The site on this HicA family toxin, from a type II toxin-antitoxin system of Chloroflexota, poses a mixed chemical problem. Acidic side chains and arginines share the surface with a modest hydrophobic patch and loops of exposed backbone. A binder has to cover the greasy part while giving polar groups something in exchange for the water it displaces.

Target sequence: MHVACHGASTKYAELARKLRRLGCYFTRYGAGSHEMWRNPATGKQSPIAYHATKEIGPKLLSRILRQLGIDREDFDQA

Starting nanobody: QVQLVESGGGLVQPGRSLRLSCAASGYISPSAYMAWYRQAPGKQRELVASIGGSGTTYYADSVKGRFTISRDNGKNTVYLQMNSLKPEDTAVYYCNVPALDYWGQGTQVTVSS

A model of the two together, with the target as the first chain:
Amino acid sequence: MHVACHGASTKYAELARKLRRLGCYFTRYGAGSHEMWRNPATGKQSPIAYHATKEIGPKLLSRILRQLGIDREDFDQA
Amino acid sequence: QVQLVESGGGLVQPGRSLRLSCAASGYISPSAYMAWYRQAPGKQRELVASIGGSGTTYYADSVKGRFTISRDNGKNTVYLQMNSLKPEDTAVYYCNVPALDYWGQGTQVTVSS
């Protein structure tokens, strides 16, 4: 199995589940098919595509976590 | 069910310090964020500081450099050290675990000369 340090991805369902475990929540629909998610622990928001089966690439994941103010270690452990 | 109990509030003069504590009874995930909010009369509740499981912290601009949030590993306790207190810090301070949306009754902090 290839170590995915360059290309690890996360399904939308897993991302949403972990974000909820960290206290984030959906607030409203945004442009297109994006959901607006908020992290009340930081007061920050990020748009996230809300298709349950879509993969989220490592660069997009990193941007979402940064926009929400979530440490990658906390996300990984969630 | 998780219960959160805040303590450490009081009446102090400007420039003084207070340390708030929040003890949770029940399970809190090691990765969960814990946060302090405050609400002054007639105002909306606002985020003051938060701390994640890894120790990463966030502070509102109005308290940066004056307040320090910390968390006791192995215990469900979070602290807020409040230095250089100002009259505008007067509020009820609430501890919260955002993932659980539980709130205590809060602890009053009053900064007045």

Every structure here is generated by a model, and every effect on binding is predicted from it rather than measured. Numbering runs sequentially along each chain, not by an antibody scheme. All changes are to the binder, whose binding loops are CDR1, CDR2 and CDR3.

## S29→R and T56→R

Consider S29→R in CDR1 with T56→R in CDR2, which together improve predicted binding. S29 has no stable partner, whereas R29 lies against target R21 despite their shared positive charge. R56 trades threonine's hydrogen bond to target D71 for packing against it. The longer reach may help, though neither arginine can take sole credit. Both are carried forward.

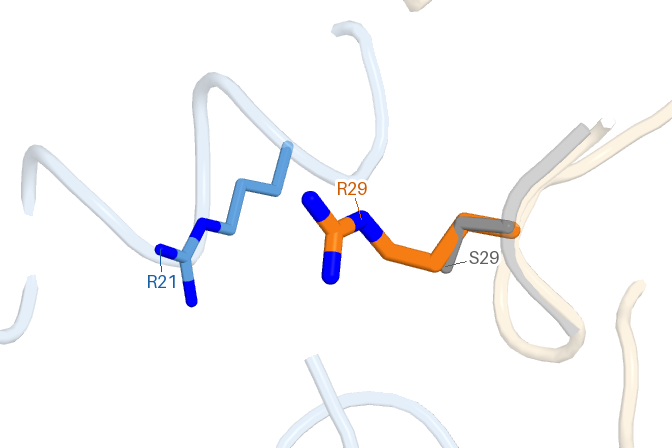
S29→R beside target R21, with the old side chain gray, the new one orange and the target blue. Only one of the repeated predictions is pictured each time, with dashes for its possible hydrogen bonds; the discussion ignores those that don't recur across predictions.

## R29→Y, Y33→I and S54→R

This mutant is set against the best design so far, and its predicted binding is far inferior. Beforehand, CDR1's Y33 rests on target L22 and A41 and hydrogen-bonds to the G69 backbone, while CDR2's S54 bonds to target D71 and D74. The mutant cannot be placed reliably on the target, so the damage is hard to assign.

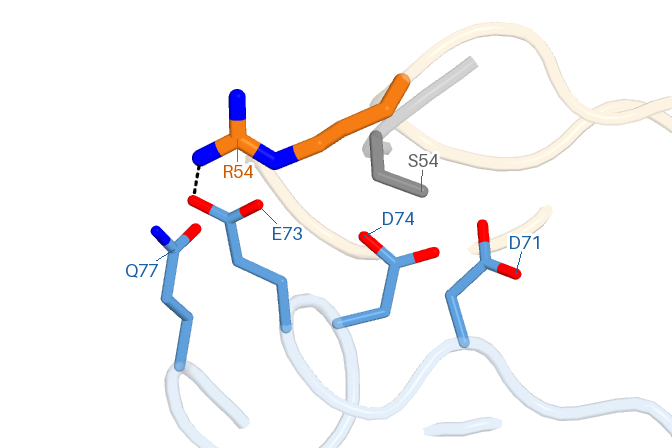
S54→R near target D71, E73, D74 and Q77.

## S31→Y and G53→E

Looking at S31→Y in CDR1 with G53→E in CDR2, the computed verdict is strongly unfavorable. S31 originally touches target Q77, and the G53 backbone bonds to target D74. No trustworthy arrangement emerges for the mutant. Added bulk, or an acid beside D74, could be responsible.

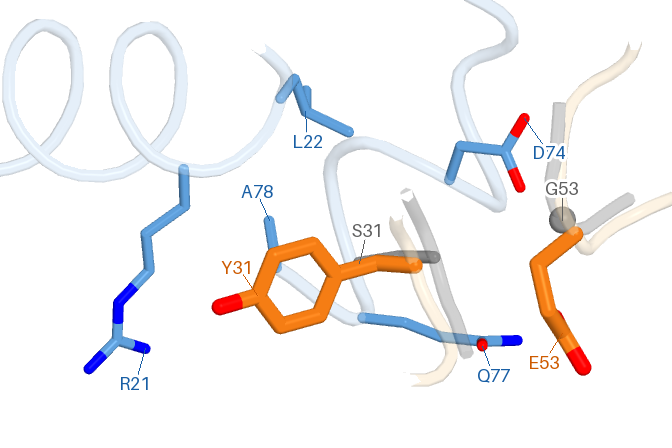
S31→Y and G53→E with target R21, L22, D74, Q77 and A78.

## R56→K and Y58→F

On this prediction, R56→K and Y58→F in CDR2 would leave binding about the same. Lysine still leans on target D71 and phenylalanine on target T42. The tyrosine's hydrogen bond to the T42 backbone disappears, while binder Y33 gains one to the D71 backbone. The hydroxyl at 58 looks dispensable in this setting, but neither change is kept.

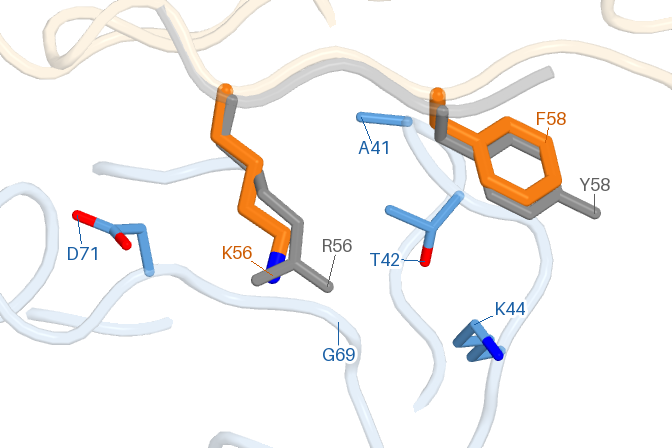
Y58→F and R56→K among target A41, T42, K44, G69 and D71.

## A32→V

The A32→V form of the binder is expected to grip the target less tightly. This CDR1 alanine makes no lasting contact, and valine only grazes target R21 and L22. The contacts do not explain the loss, and alanine stays.

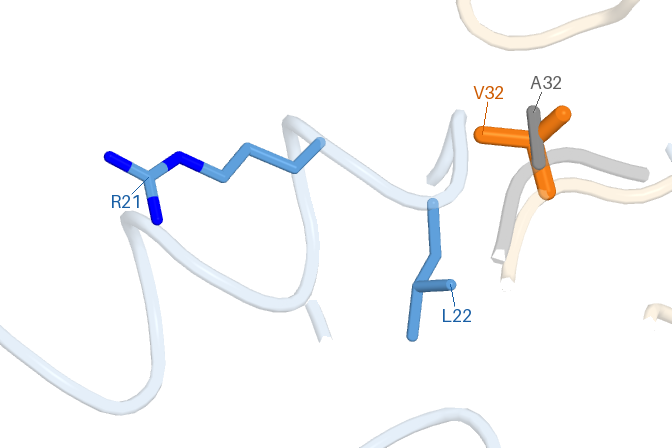
A32→V beside target R21 and L22.

## R29→Q and G53→R

Consider R29→Q with G53→R, which worsens modelled binding. Glutamine swaps packing on target R21 for a bond to its backbone. R53 loses glycine's backbone bond to target D74 and merely brushes D74 and Q77. Binder Y33 picks up D74, but S31 leaves target Q77. An opposite charge placed near an acid does not guarantee a salt bridge.

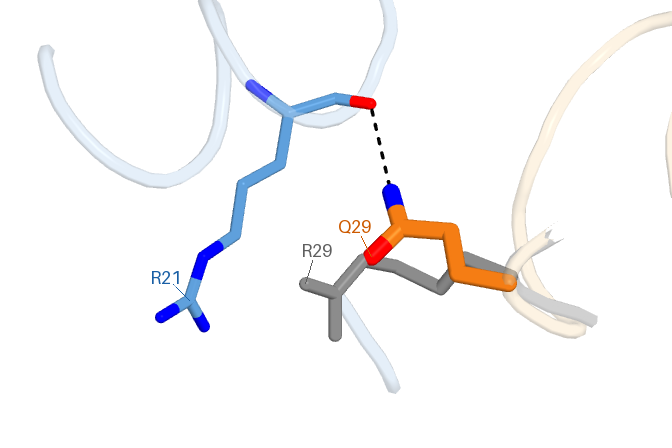
R29→Q next to target R21.

## S31→R and Y58→V

Set against the best design so far, the mutant with S31→R and Y58→V is predicted to bind far worse. R31 forms a salt bridge with target D74, which Y33 also engages. However, V58 touches target T42 without bonding to its backbone, framework L47 comes off target A41, and CDR3's A99 comes off target L22. Lost hydrophobic packing may outweigh the new charge pair.

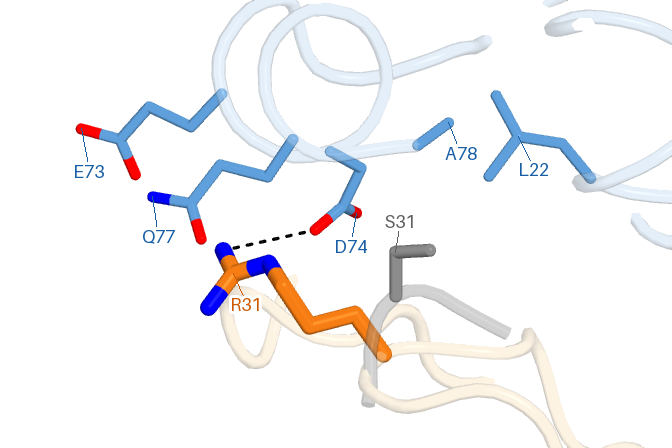
S31→R with target L22, E73, D74, Q77 and A78.

## Y33→R, G53→R and Y58→D

For Y33→R, G53→R and Y58→D together, the predicted verdict is strongly unfavorable. Charges replace the rings covering target L22, A41 and T42, as well as the glycine bonded to D74. The model finds no convincing fit, plausibly because charged groups make poor cover for a largely nonpolar patch.

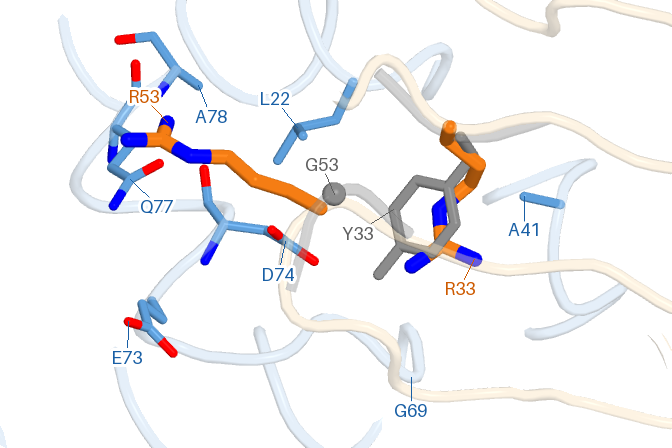
Y33→R and G53→R laid onto the earlier design's pose, near target L22, A41, G69 and D74.

## G52→S

On this prediction, G52→S in CDR2 would make binding stronger. Glycine hardly reaches target D74, but serine hydrogen-bonds to it. A small hydroxyl suits a carboxylate, donating a bond while taking little room. Binder S31 also gains contact with target A78, although S54 loses its bond to target D71 and A99 its contact with target L22. This becomes the best design so far.

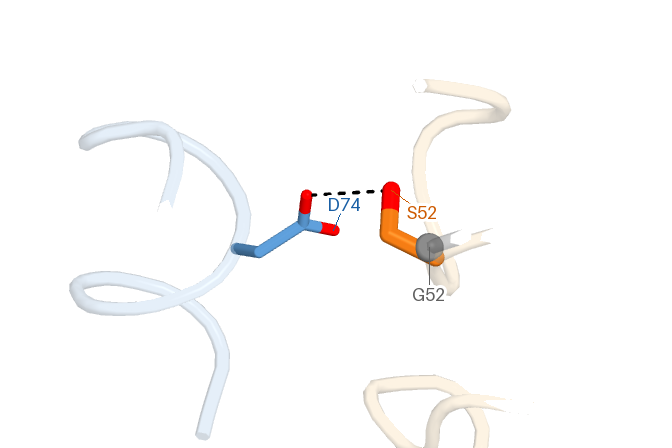
G52→S beside target D74.

## S31→N, A32→V and R56→H

The form carrying S31→N, A32→V and R56→H is predicted to grip more tightly. N31 stays against target Q77 and bonds to its backbone, giving up A78. V32 skims target R21, and binder R29 gains a bond to the R21 backbone. H56 packs against target D71, where R56 has by now formed a salt bridge, so that bridge seems inessential.

All three changes are kept. Since A32→V fared worse alone, it may either depend on its new neighbors or be a cost they offset.

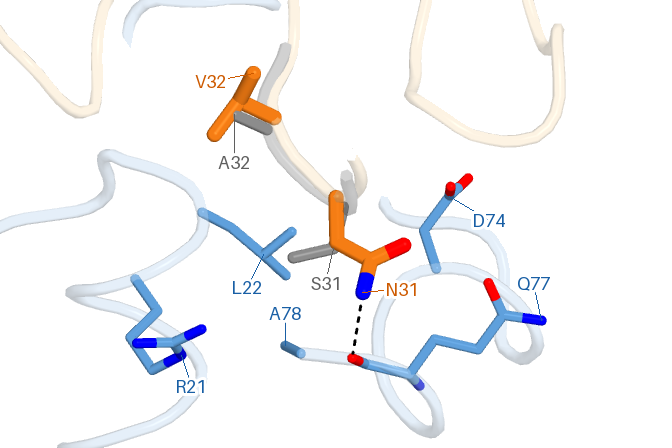
S31→N and A32→V with target R21, L22, D74, Q77 and A78.

## R29→E and G53→T

Consider R29→E with G53→T, which sharply worsens predicted binding. Locally both look attractive: E29 makes a salt bridge with target R21, T53 bonds to target D74, and binder P30 and V32 gain packing. Yet positions 29, 31 and 58 lose their bonds to the target backbone, and S54 leaves target E73. The loops seem to shift at the expense of the wider fit.

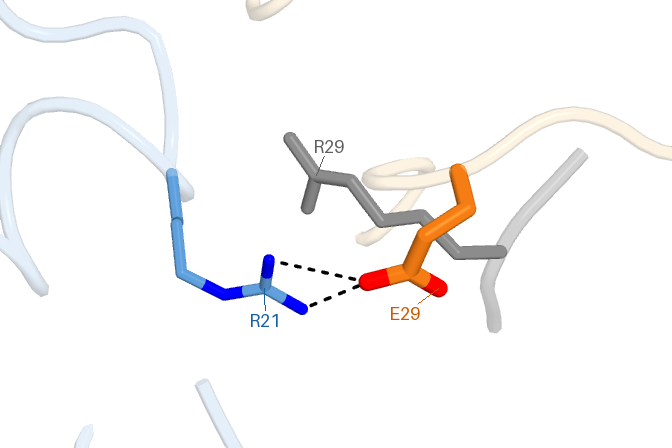
R29→E next to target R21.

## S50→L

The S50→L mutant is compared with the best design so far, and its computed binding is far poorer. In CDR2, S50 sits against target A41 and bonds to its backbone. With leucine, no dependable binding position is found. Its side chain cannot make that bond and is probably too large for the space.

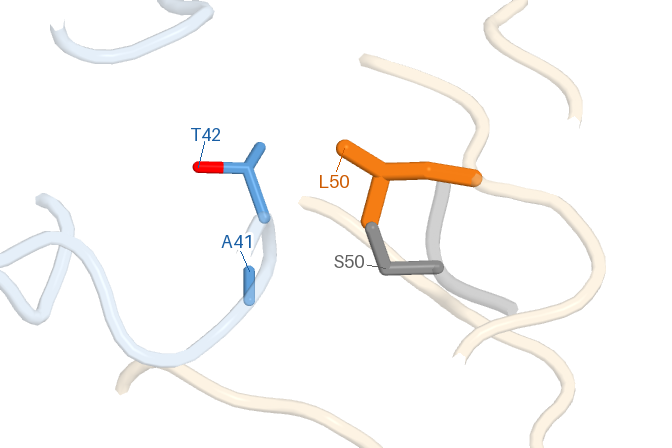
S50→L beside target A41 and T42.

## R29→Q

Looking at R29→Q alone, the modelled verdict is unfavorable. Arginine lies along target R21 and bonds to its backbone, whereas glutamine makes only glancing contact. Those interactions appear to be worth more than any repulsion between the arginines costs.

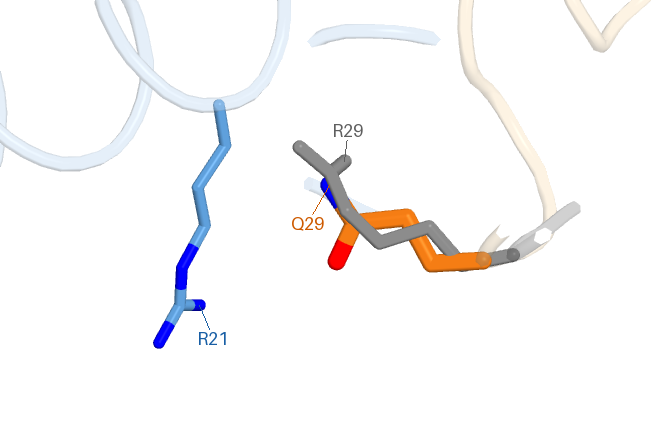
R29→Q with target R21.

## P98→T and A99→Q

On this prediction, P98→T and A99→Q in CDR3 would make binding much weaker. Proline rests on target P40 and alanine on target L22. Threonine instead touches A41 and bonds to the L22 backbone, while glutamine finds no consistent partner. Binder G53 also loses its bond to target D74. Compact nonpolar residues here may help seat the whole nanobody.

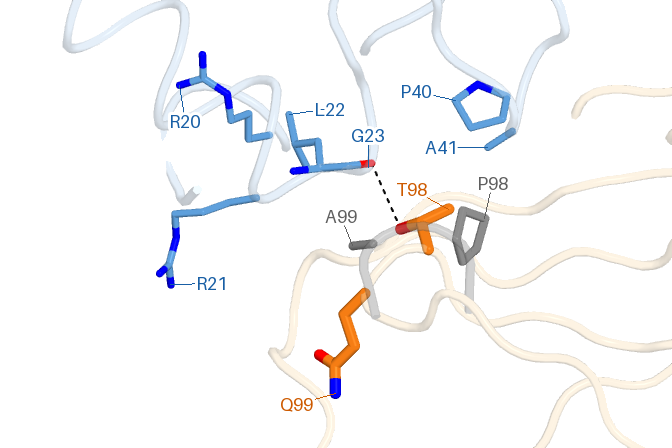
P98→T and A99→Q near target R21, L22, P40 and A41.

## R29→S, S52→G and H56→R

The form with R29→S, S52→G and H56→R is expected to hold the target far less tightly. S29 lets go of target R21, and G52 gives up the bond to target D74. R56 touches target G69 and D71 and bonds to the I70 backbone, and S54 regains its bond to D71. These gains apparently cannot replace R29 and S52, each favored in a single-change comparison.

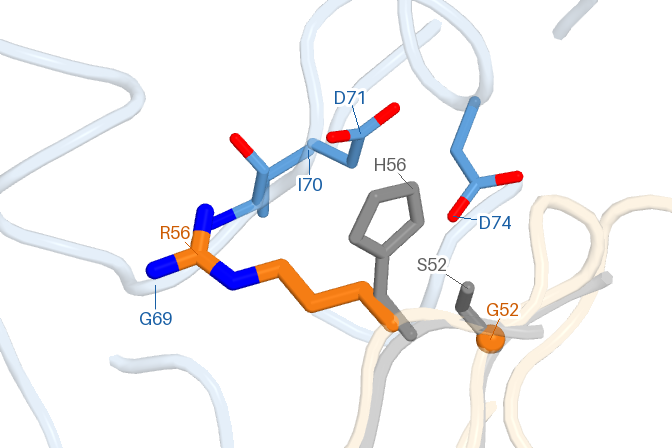
H56→R and S52→G with target G69, I70, D71 and D74.

## Y33→M

Consider Y33→M, which greatly weakens predicted binding. Methionine keeps contact with target A41 and adds T42, but loses L22 and the bond to the G69 backbone. Hydrophobicity alone seems insufficient where tyrosine offers a broad, rigid ring tipped with a hydroxyl.

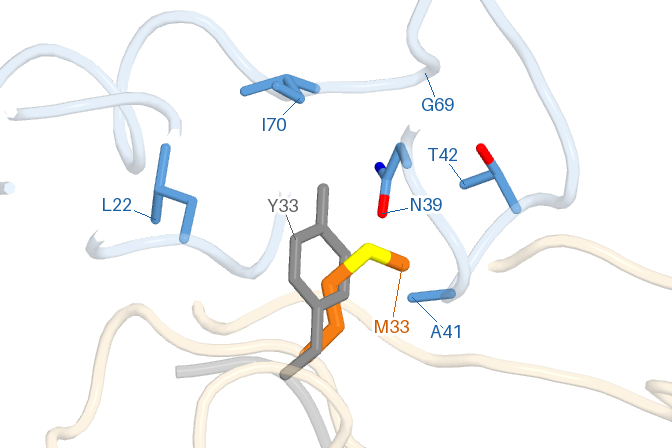
Y33→M among target L22, N39, A41, T42, G69 and I70.

## What this target wants

The best design overall carries S29→R, S31→N, A32→V, G52→S and T56→H. Its interface is modelled with confidence, and it is predicted to bind far better than the starting nanobody.

Final sequence: QVQLVESGGGLVQPGRSLRLSCAASGYIRPNVYMAWYRQAPGKQRELVASISGSGHTYYADSVKGRFTISRDNGKNTVYLQMNSLKPEDTAVYYCNVPALDYWGQGTQVTVSS

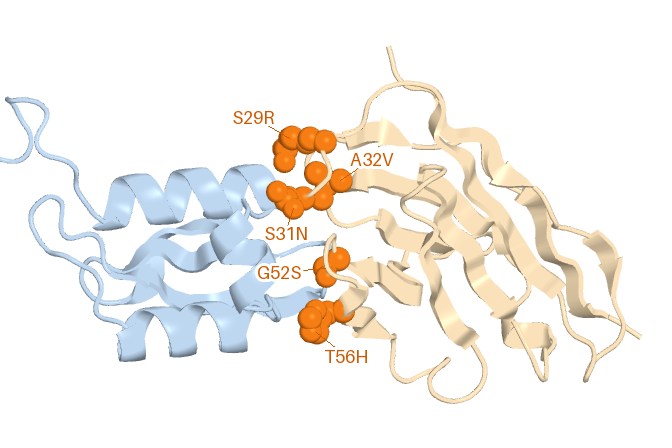
The final complex, with the target pale blue, the binder pale orange and side chains that differ from the start as orange spheres.

The predictions favor tyrosine at binder position 33 over target L22 and A41, small hydrogen-bonding serines at 50 and 52 facing the target's A41 backbone and D74, and arginine at 29 along target R21. Single changes support each of these.

Evidence from combined changes is less direct. It favors G53 and S54 around target D74, N31 at the target's Q77 backbone, an aromatic ring at 58 against target T42, and compact P98 and A99 on target P40 and L22. Position 56 seems to accept several side chains beside target D71. Framework Y37 and L47 meet the target's P40 to T42 loop but are untested.

The predictions argue against bulk at 50, and more tentatively against replacing G53 or putting charges where the tyrosines sit. They also caution against chasing charge pairs: mutants that gain a salt bridge while shedding packing and backbone hydrogen bonds are predicted to bind much worse.